A tryptophan near the end of the chain is the most distinctive residue of this site, on the catalytic domain of a dual specificity phosphatase from Planctomycetaceae. The binder is a nanobody. Nothing here has been measured: the structures and all effects on binding are model predictions.

Target: MRPIIEGLVWVGNARDARSLPQLHHAGIRVVVDLAIDEPAAQLSRDLAYCRFPLMDGAEQSDSMLFLAVATVQECLKGGVPTLVACSGGMSRSPAVVAVAIARWIRD

Starting nanobody: EVQLVESGGGLVQPGGSLRLSCAASGGPISRWVIGWFRQAPGKEREFVAAILSSAGLTAYADSVKGRFTISADNSKNTAYLQMNSLKPEDTAVYYCAKKEPNSPRDWGQGTLVTVSS

A model of the two together, with the target as the first chain:
Amino acid sequence: MRPIIEGLVWVGNARDARSLPQLHHAGIRVVVDLAIDEPAAQLSRDLAYCRFPLMDGAEQSDSMLFLAVATVQECLKGGVPTLVACSGGMSRSPAVVAVAIARWIRD
Amino acid sequence: EVQLVESGGGLVQPGGSLRLSCAASGGPISRWVIGWFRQAPGKEREFVAAILSSAGLTAYADSVKGRFTISADNSKNTAYLQMNSLKPEDTAVYYCAKKEPNSPRDWGQGTLVTVSS
């Protein structure tokens, strides 16, 4: 997984979302899971797990995308270390993080 | 204690340019979202531009895109707003603001920009 804002928000793939030693080492408190084609992760009870499955393509529910973005934006506002993950970590998770950061810095 | 000091305001003709500075103390601007806001007489304070230099991210209001550029010099702990192609409607008091997670926003004192022939 790679940091987008050091100590605050990371993007990653489905493996990163399930790697408890890596999550604990980074101090991550929230995992936002966007991967519709991956099974739900089994995380330790001390982590918040928020699953917002997003489809690849233009026919996406605006409410699911809005909730994912709003969740990441609230984590940014509160200073809560967050991993945002999709299956490959290369498209949906970077896009959601970019939109959440853009909304946060304008706020 | 965080302090933000704006400078560089003044009187300029339409089509002219000004560069505003926001000198920060009490912490590194690289950890903050630094924003510029403006307030014209009788209007609400509005967003102009913001930068998060640690992530290389900027944002602009639609009314200033292509004319204004926000930047940061982390070695001087200072943010800048380059304002080009100024219009009378850009007349306002310009405020620098800092935001960080889980913290109230801090504001500077403001610097007046007047665009008039």

Numbering is sequential along each chain, rather than by an antibody scheme. The tryptophan, Trp104, shares a target helix with Ile101 and Ile105, near an N-terminal strand carrying Ile4 and Ile5. The nanobody initially meets this helix with Val33 in CDR1, Ala50, Leu57 and Ala59 in CDR2, and Lys99 and Pro101 in CDR3. Each step edits the working design, the best nanobody so far, and is compared with it.

## Step 1: L52I, T58I, P101Y

Together, L52I, T58I and P101Y rank far lower and are dropped. In the starting design, Leu52 rests on target Ile5, Thr58 grazes the helix, and Pro101 nestles against target Leu8, Gly79 and Trp104. The variant has no reliable pose, so the loss cannot be traced to one edit.

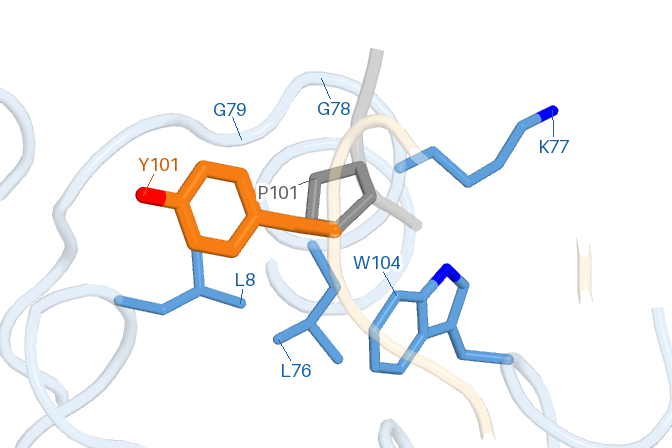
P101Y beside target Leu8, Gly79 and Trp104, with the old side chain gray, the new one orange and target residues blue. Here and below, any dashes link polar atoms that lie close in one sampled model; the discussion ignores those that don't recur across predictions.

## Step 2: A50L

A50L outperforms the start by a wide margin in silico and is kept. Alanine touches only target Ile105, while leucine also reaches Ala102, plausibly filling space against the nonpolar helix face. Elsewhere, the nanobody's Val33, Phe37 and Leu52 gain packing, while Ala59 and Tyr60 lose contacts, so a resettled interface may share the credit.

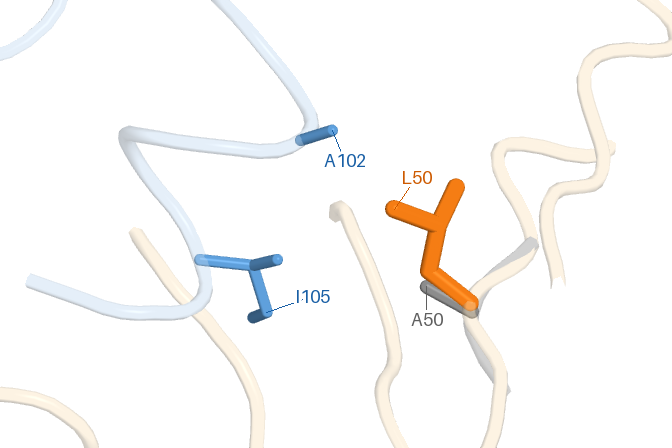
A50L near target Ala102 and Ile105, with the old binder laid onto the new pose.

## Step 3: W32Y, L50A, P101R

W32Y, L50A and P101R are predicted to be strongly deleterious as a set, and Leu50 stays. Trp32 in CDR1 has no persistent target contact, but the other edits replace Leu50 on the helix and Pro101 against target Trp104. With no trustworthy pose, their effects cannot be separated.

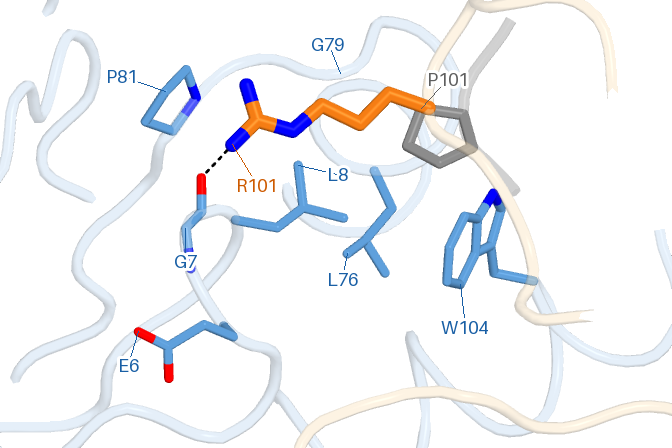
P101R near target Leu8, Gly79 and Trp104.

## Step 4: L52A, S54L, A55Q

The CDR2 edits L52A, S54L and A55Q rank higher and become part of the working design. Ala52 keeps target Ile4 but releases Ile5. Where serine only brushed Ile4, Leu54 lies along target Pro3, Ile4 and Glu6. Gln55 retains alanine's Ile4 contact, reaches Arg2 and hydrogen-bonds to the Pro3 backbone.

Nearby, the nanobody's Leu57 trades target Ile101 for Ile4, Val33 gains Ile5, and Leu50 leaves Ile105. Broader coverage of the strand probably explains the gain, though this step isolates no edit.

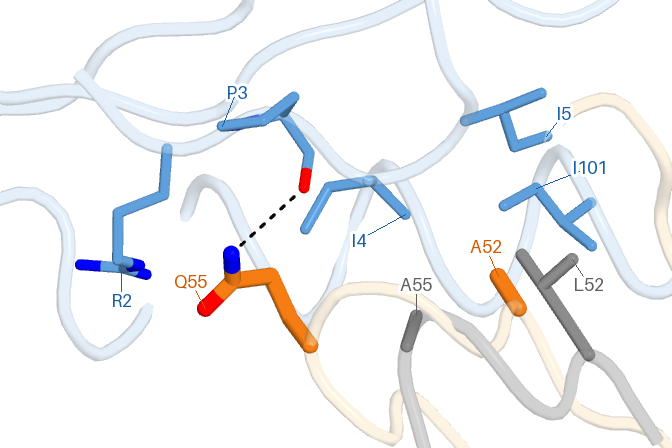
L52A and A55Q beside target Arg2, Pro3, Ile4 and Ile5.

## Step 5: P101E

On its own, P101E is computed to be highly unfavorable, and it is discarded. Proline fits against target Leu8, Gly79 and Trp104, whereas glutamate only skims Gly79. A charge likely suits this nonpolar niche poorly, and losing the ring may also loosen CDR3.

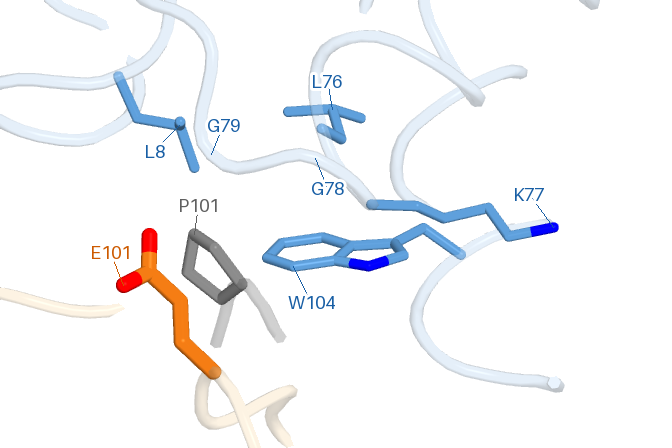
P101E among target Leu8, Gly79 and Trp104.

## Step 6: N102F

N102F is predicted to be neutral, so asparagine stays. In CDR3, Asn102 hydrogen-bonds to the backbone of target Lys77 and Gly78. Phenylalanine gives up those bonds and lies against Gly78 and Gly79, apparently an even trade.

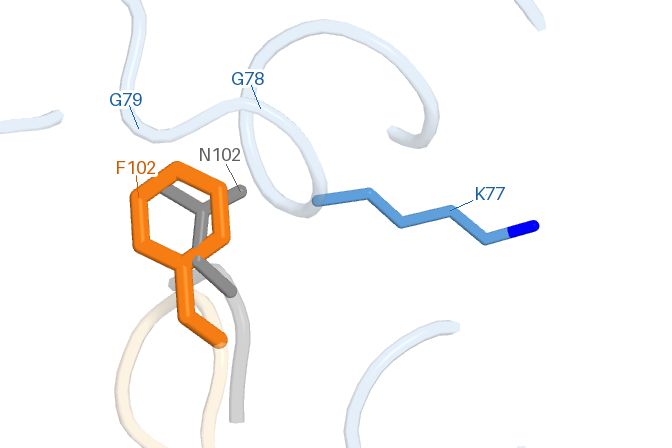
N102F next to target Lys77, Gly78 and Gly79.

## Step 7: R31K, L57Q, P101V

The combination of R31K, L57Q and P101V underperforms badly in silico and is set aside. It alters Arg31 against target Glu6, makes position 57 polar beside target Ile4 and Ala98, and removes the proline. No dependable pose emerges to show which matters most.

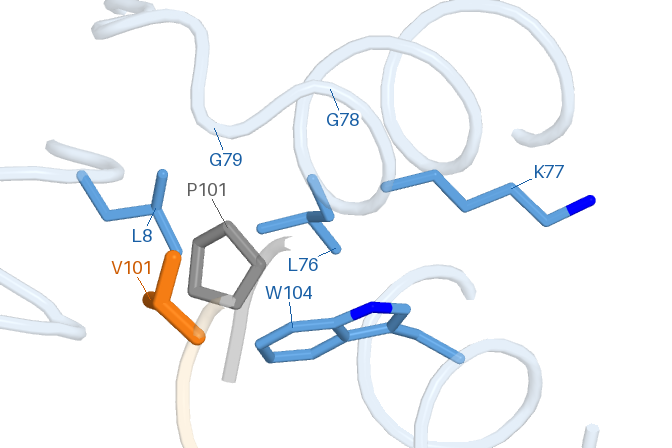
P101V near target Leu8, Gly79 and Trp104.

## Step 8: L50A

L50A is predicted to be helpful and is carried forward, reversing step 2. Leu50 by now sits on target Ile101 and Ala102, and alanine merely brushes Ile105. Yet the nanobody's Phe47 gains Ile105 and Leu57 gains Pro94 and Val97, although Val33 loses Ile5. With CDR2 remodeled, the smaller residue may let its neighbors settle closer. The preferred size here seems to depend on context.

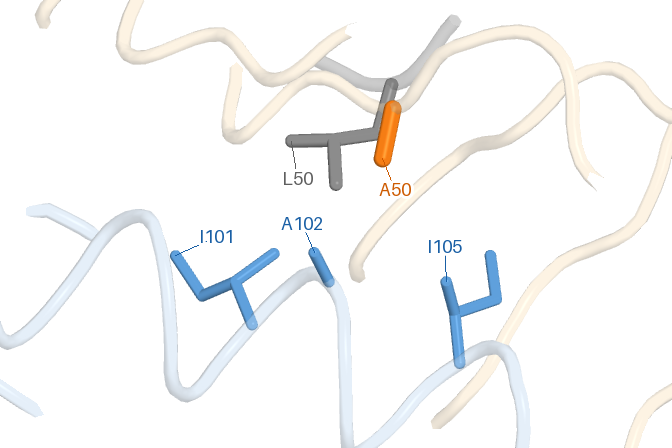
L50A facing target Ile101, Ala102 and Ile105.

## Step 9: S30G, L57R, P101G

S30G, L57R and P101G rank much lower, leaving the working design unchanged. Glycine removes the Ser30 side chain that hydrogen-bonds to target Glu6, arginine brings charge to a patch formed by target Ile4, Pro94, Val97 and Ala98, and CDR3 loses its proline. Any could hurt, and the pose is too uncertain to say which does.

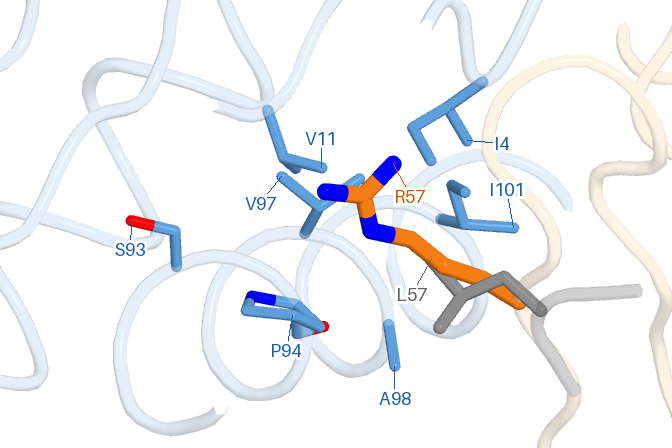
L57R near target Ile4, Pro94, Val97 and Ala98, with the variant laid onto the earlier design's pose.

## Step 10: N102G

N102G is predicted to be harmless but brings no gain, and is not adopted. Glycine loses asparagine's bonds to target Lys77 and Gly78, keeping only a glancing contact with Lys77. Since phenylalanine is tolerated too, those bonds seem to contribute little.

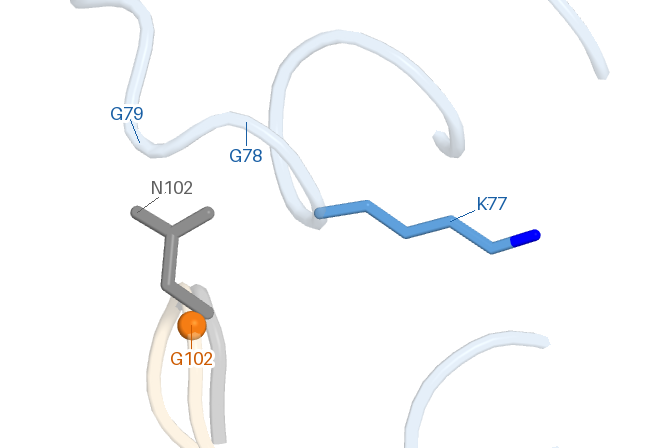
N102G beside target Lys77, Gly78 and Gly79.

## Step 11: A59Y

With A59Y the ranking is essentially unchanged, and alanine remains. Ala59 only skims target Ala98 and Ala102, while tyrosine packs against both and Val99. The added contact brings no computed benefit, and the contacts do not explain why.

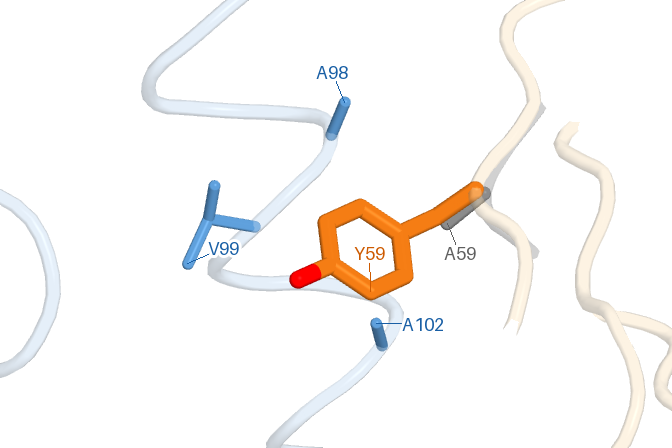
A59Y against target Ala98, Val99 and Ala102.

## Step 12: S53D

S53D is computed to be unfavorable and is rejected. Serine and aspartate alike make only marginal contact with target Ile4, so the interface offers no explanation. The new charge might disturb the shape of CDR2.

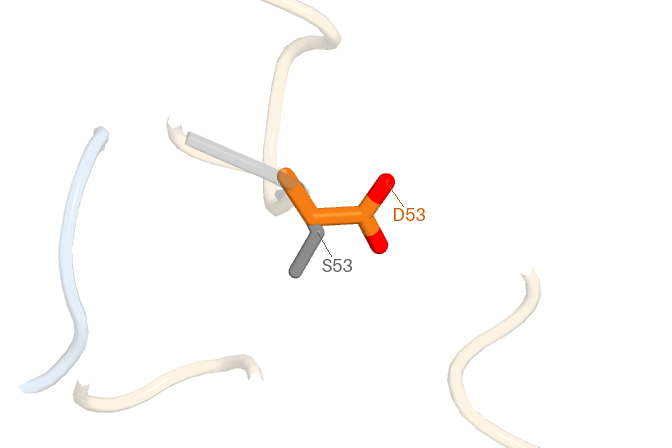
S53D, with no target residue close enough to be drawn.

## Step 13: V33T, I34E, R105L

Combined, V33T, I34E and R105L are predicted to be very harmful, and none is kept. Thr33 retains valine's contacts with target Ile101 and Ile105 but loses Trp104. Glu34, like isoleucine, hardly meets the target, though it puts charge where a nanobody normally has a core residue. In CDR3, Leu105 loses arginine's packing and hydrogen bond with target Ile105, and Lys99 loses its bond to target Asp107. The damage may have several sources.

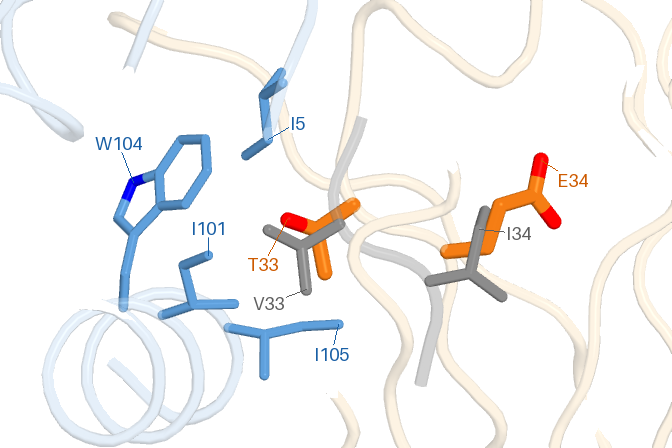
V33T and I34E near target Ile101, Trp104 and Ile105.

## Step 14: V33S

V33S alone underperforms in silico, so valine stays. It spans target Ile101, Trp104 and Ile105, whereas serine reaches only Trp104. The two isoleucines appear to need a nonpolar partner with some bulk.

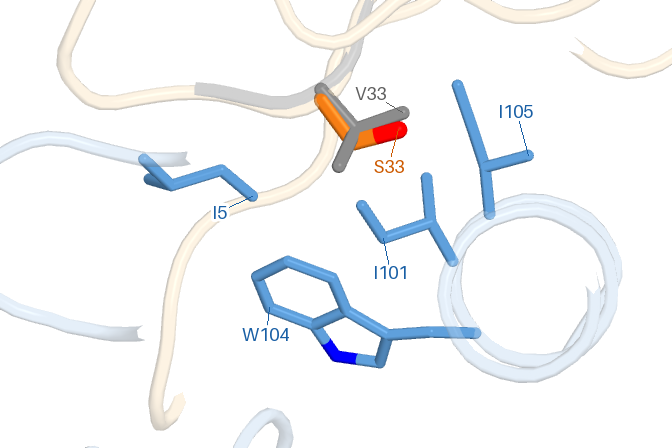
V33S facing target Ile101, Trp104 and Ile105.

## Step 15: V33M, E100I, P101H

V33M, E100I and P101H rank far lower and are abandoned. Glu100 scarcely touches target Trp104, but Val33 and Pro101 both press against it, and both are replaced by larger residues. Crowding is possible, but there is no credible pose in which to check, and methionine cannot be judged separately.

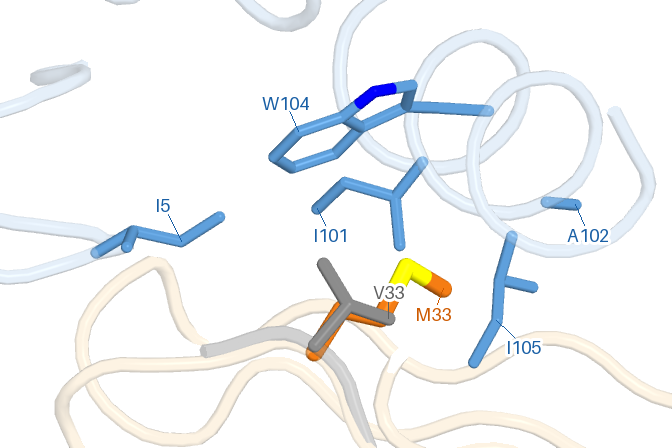
V33M near target Ile101, Trp104 and Ile105, with the variant laid onto the earlier design's pose.

## Step 16: A52R, L57Y, P101Y

A52R, L57Y and P101Y are computed to be strongly unfavorable together and go no further. Bulkier residues replace Ala52 and Leu57, both on target Ile4, and Pro101 beside Trp104. The model cannot place this variant reliably, so the cause stays open.

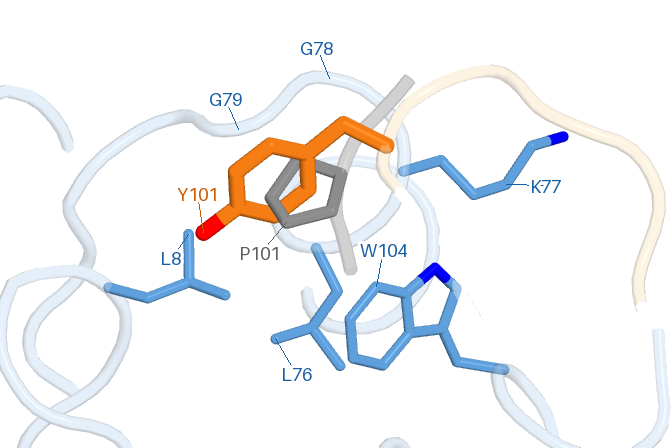
P101Y close to target Leu8, Gly79 and Trp104.

## Step 17: S53T, L54A, T58Q

S53T, L54A and T58Q rank lower, and the working design stands. Positions 53 and 58 remain marginal to the interface. Ala54 keeps only target Ile4 from leucine's run of Pro3 through Glu6. The nanobody also loses Gln55's hydrogen bond and Arg31's salt bridge to Glu6, despite new packing by Ser30, Val33 and Phe47. The shortened side chain at 54 is the likeliest cause, but is not isolated.

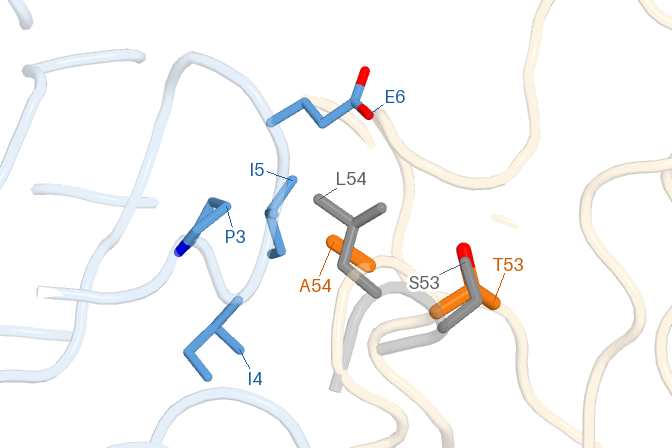
L54A and S53T along target Pro3, Ile4, Ile5 and Glu6.

## Step 18: L54S

By itself, L54S is predicted to be deleterious, and leucine is retained. Serine, like alanine, reaches only target Ile4, and Gln55 again loses its bond to the Pro3 backbone. Leucine seems both to cover the strand and to hold its neighbor in place, which suggests it contributes to the gain in step 4.

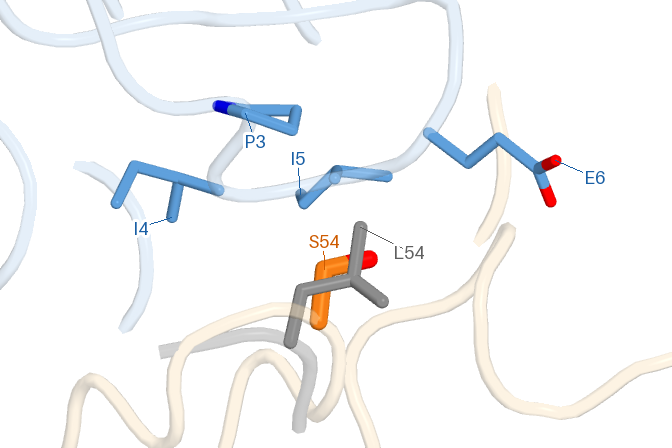
L54S beside target Pro3, Ile4, Ile5 and Glu6.

## Step 19: A52P, E100I, P101R

A52P, E100I and P101R underperform severely in silico and are not kept. Pro52 extends from target Ile4 to Ile5 and Ile101, while Ile100 stays peripheral. Arg101 hydrogen-bonds to target Gly78 and Trp104 but loses proline's packing on Leu8 and Trp104. Leu54, Gln55 and Asn102 on the nanobody also shed contacts. As with P101E, the new bonds or charge may be a poor substitute for nonpolar fit, though the other edits could contribute.

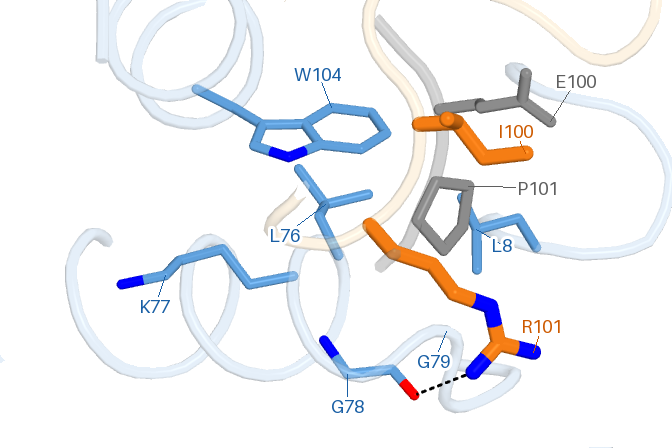
P101R and E100I near target Leu8, Gly78, Gly79 and Trp104.

## What this target wants

The best design overall is the one from step 8. It ranks far higher than the start, has a confidently predicted interface, and differs only by L52A, S54L and A55Q.

Final nanobody: EVQLVESGGGLVQPGGSLRLSCAASGGPISRWVIGWFRQAPGKEREFVAAIASLQGLTAYADSVKGRFTISADNSKNTAYLQMNSLKPEDTAVYYCAKKEPNSPRDWGQGTLVTVSS

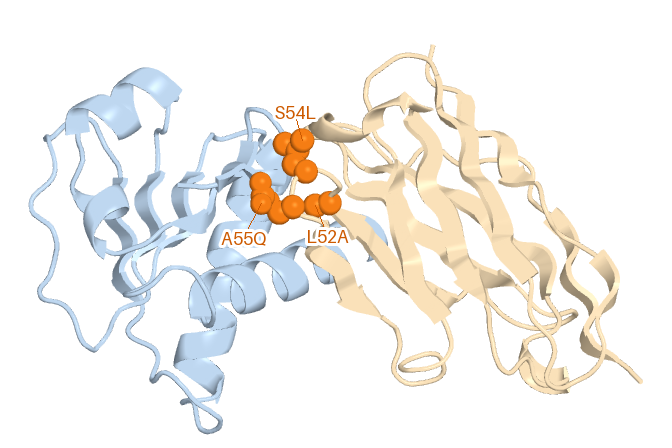
The whole final complex, with the target pale blue, the binder pale orange and side chains that differ from the start as orange spheres.

The predictions favor compact nonpolar residues around target Trp104: valine at binder position 33 and proline at 101. Every variant lacking that proline ranks far lower, although only glutamate is tested alone. The nanobody's Phe37, Phe47, Lys99 and Arg105 complete the hold on the end of the helix, but none is tested individually.

Along the target's N-terminal strand, the predictions favor leucine at binder position 54, accompanied by Ala52 and a hydrogen-bonding Gln55. Leu57 bridges strand and helix, while Ser30 and Arg31 offer polar partners to target Glu6. With this CDR2, alanine is preferred to leucine at 50, and positions 59 and 102 tolerate the changes tried without gaining from them.

The edits to avoid, by these predictions, are replacing Pro101, shrinking 33 or 54 to serine, and placing aspartate at 53.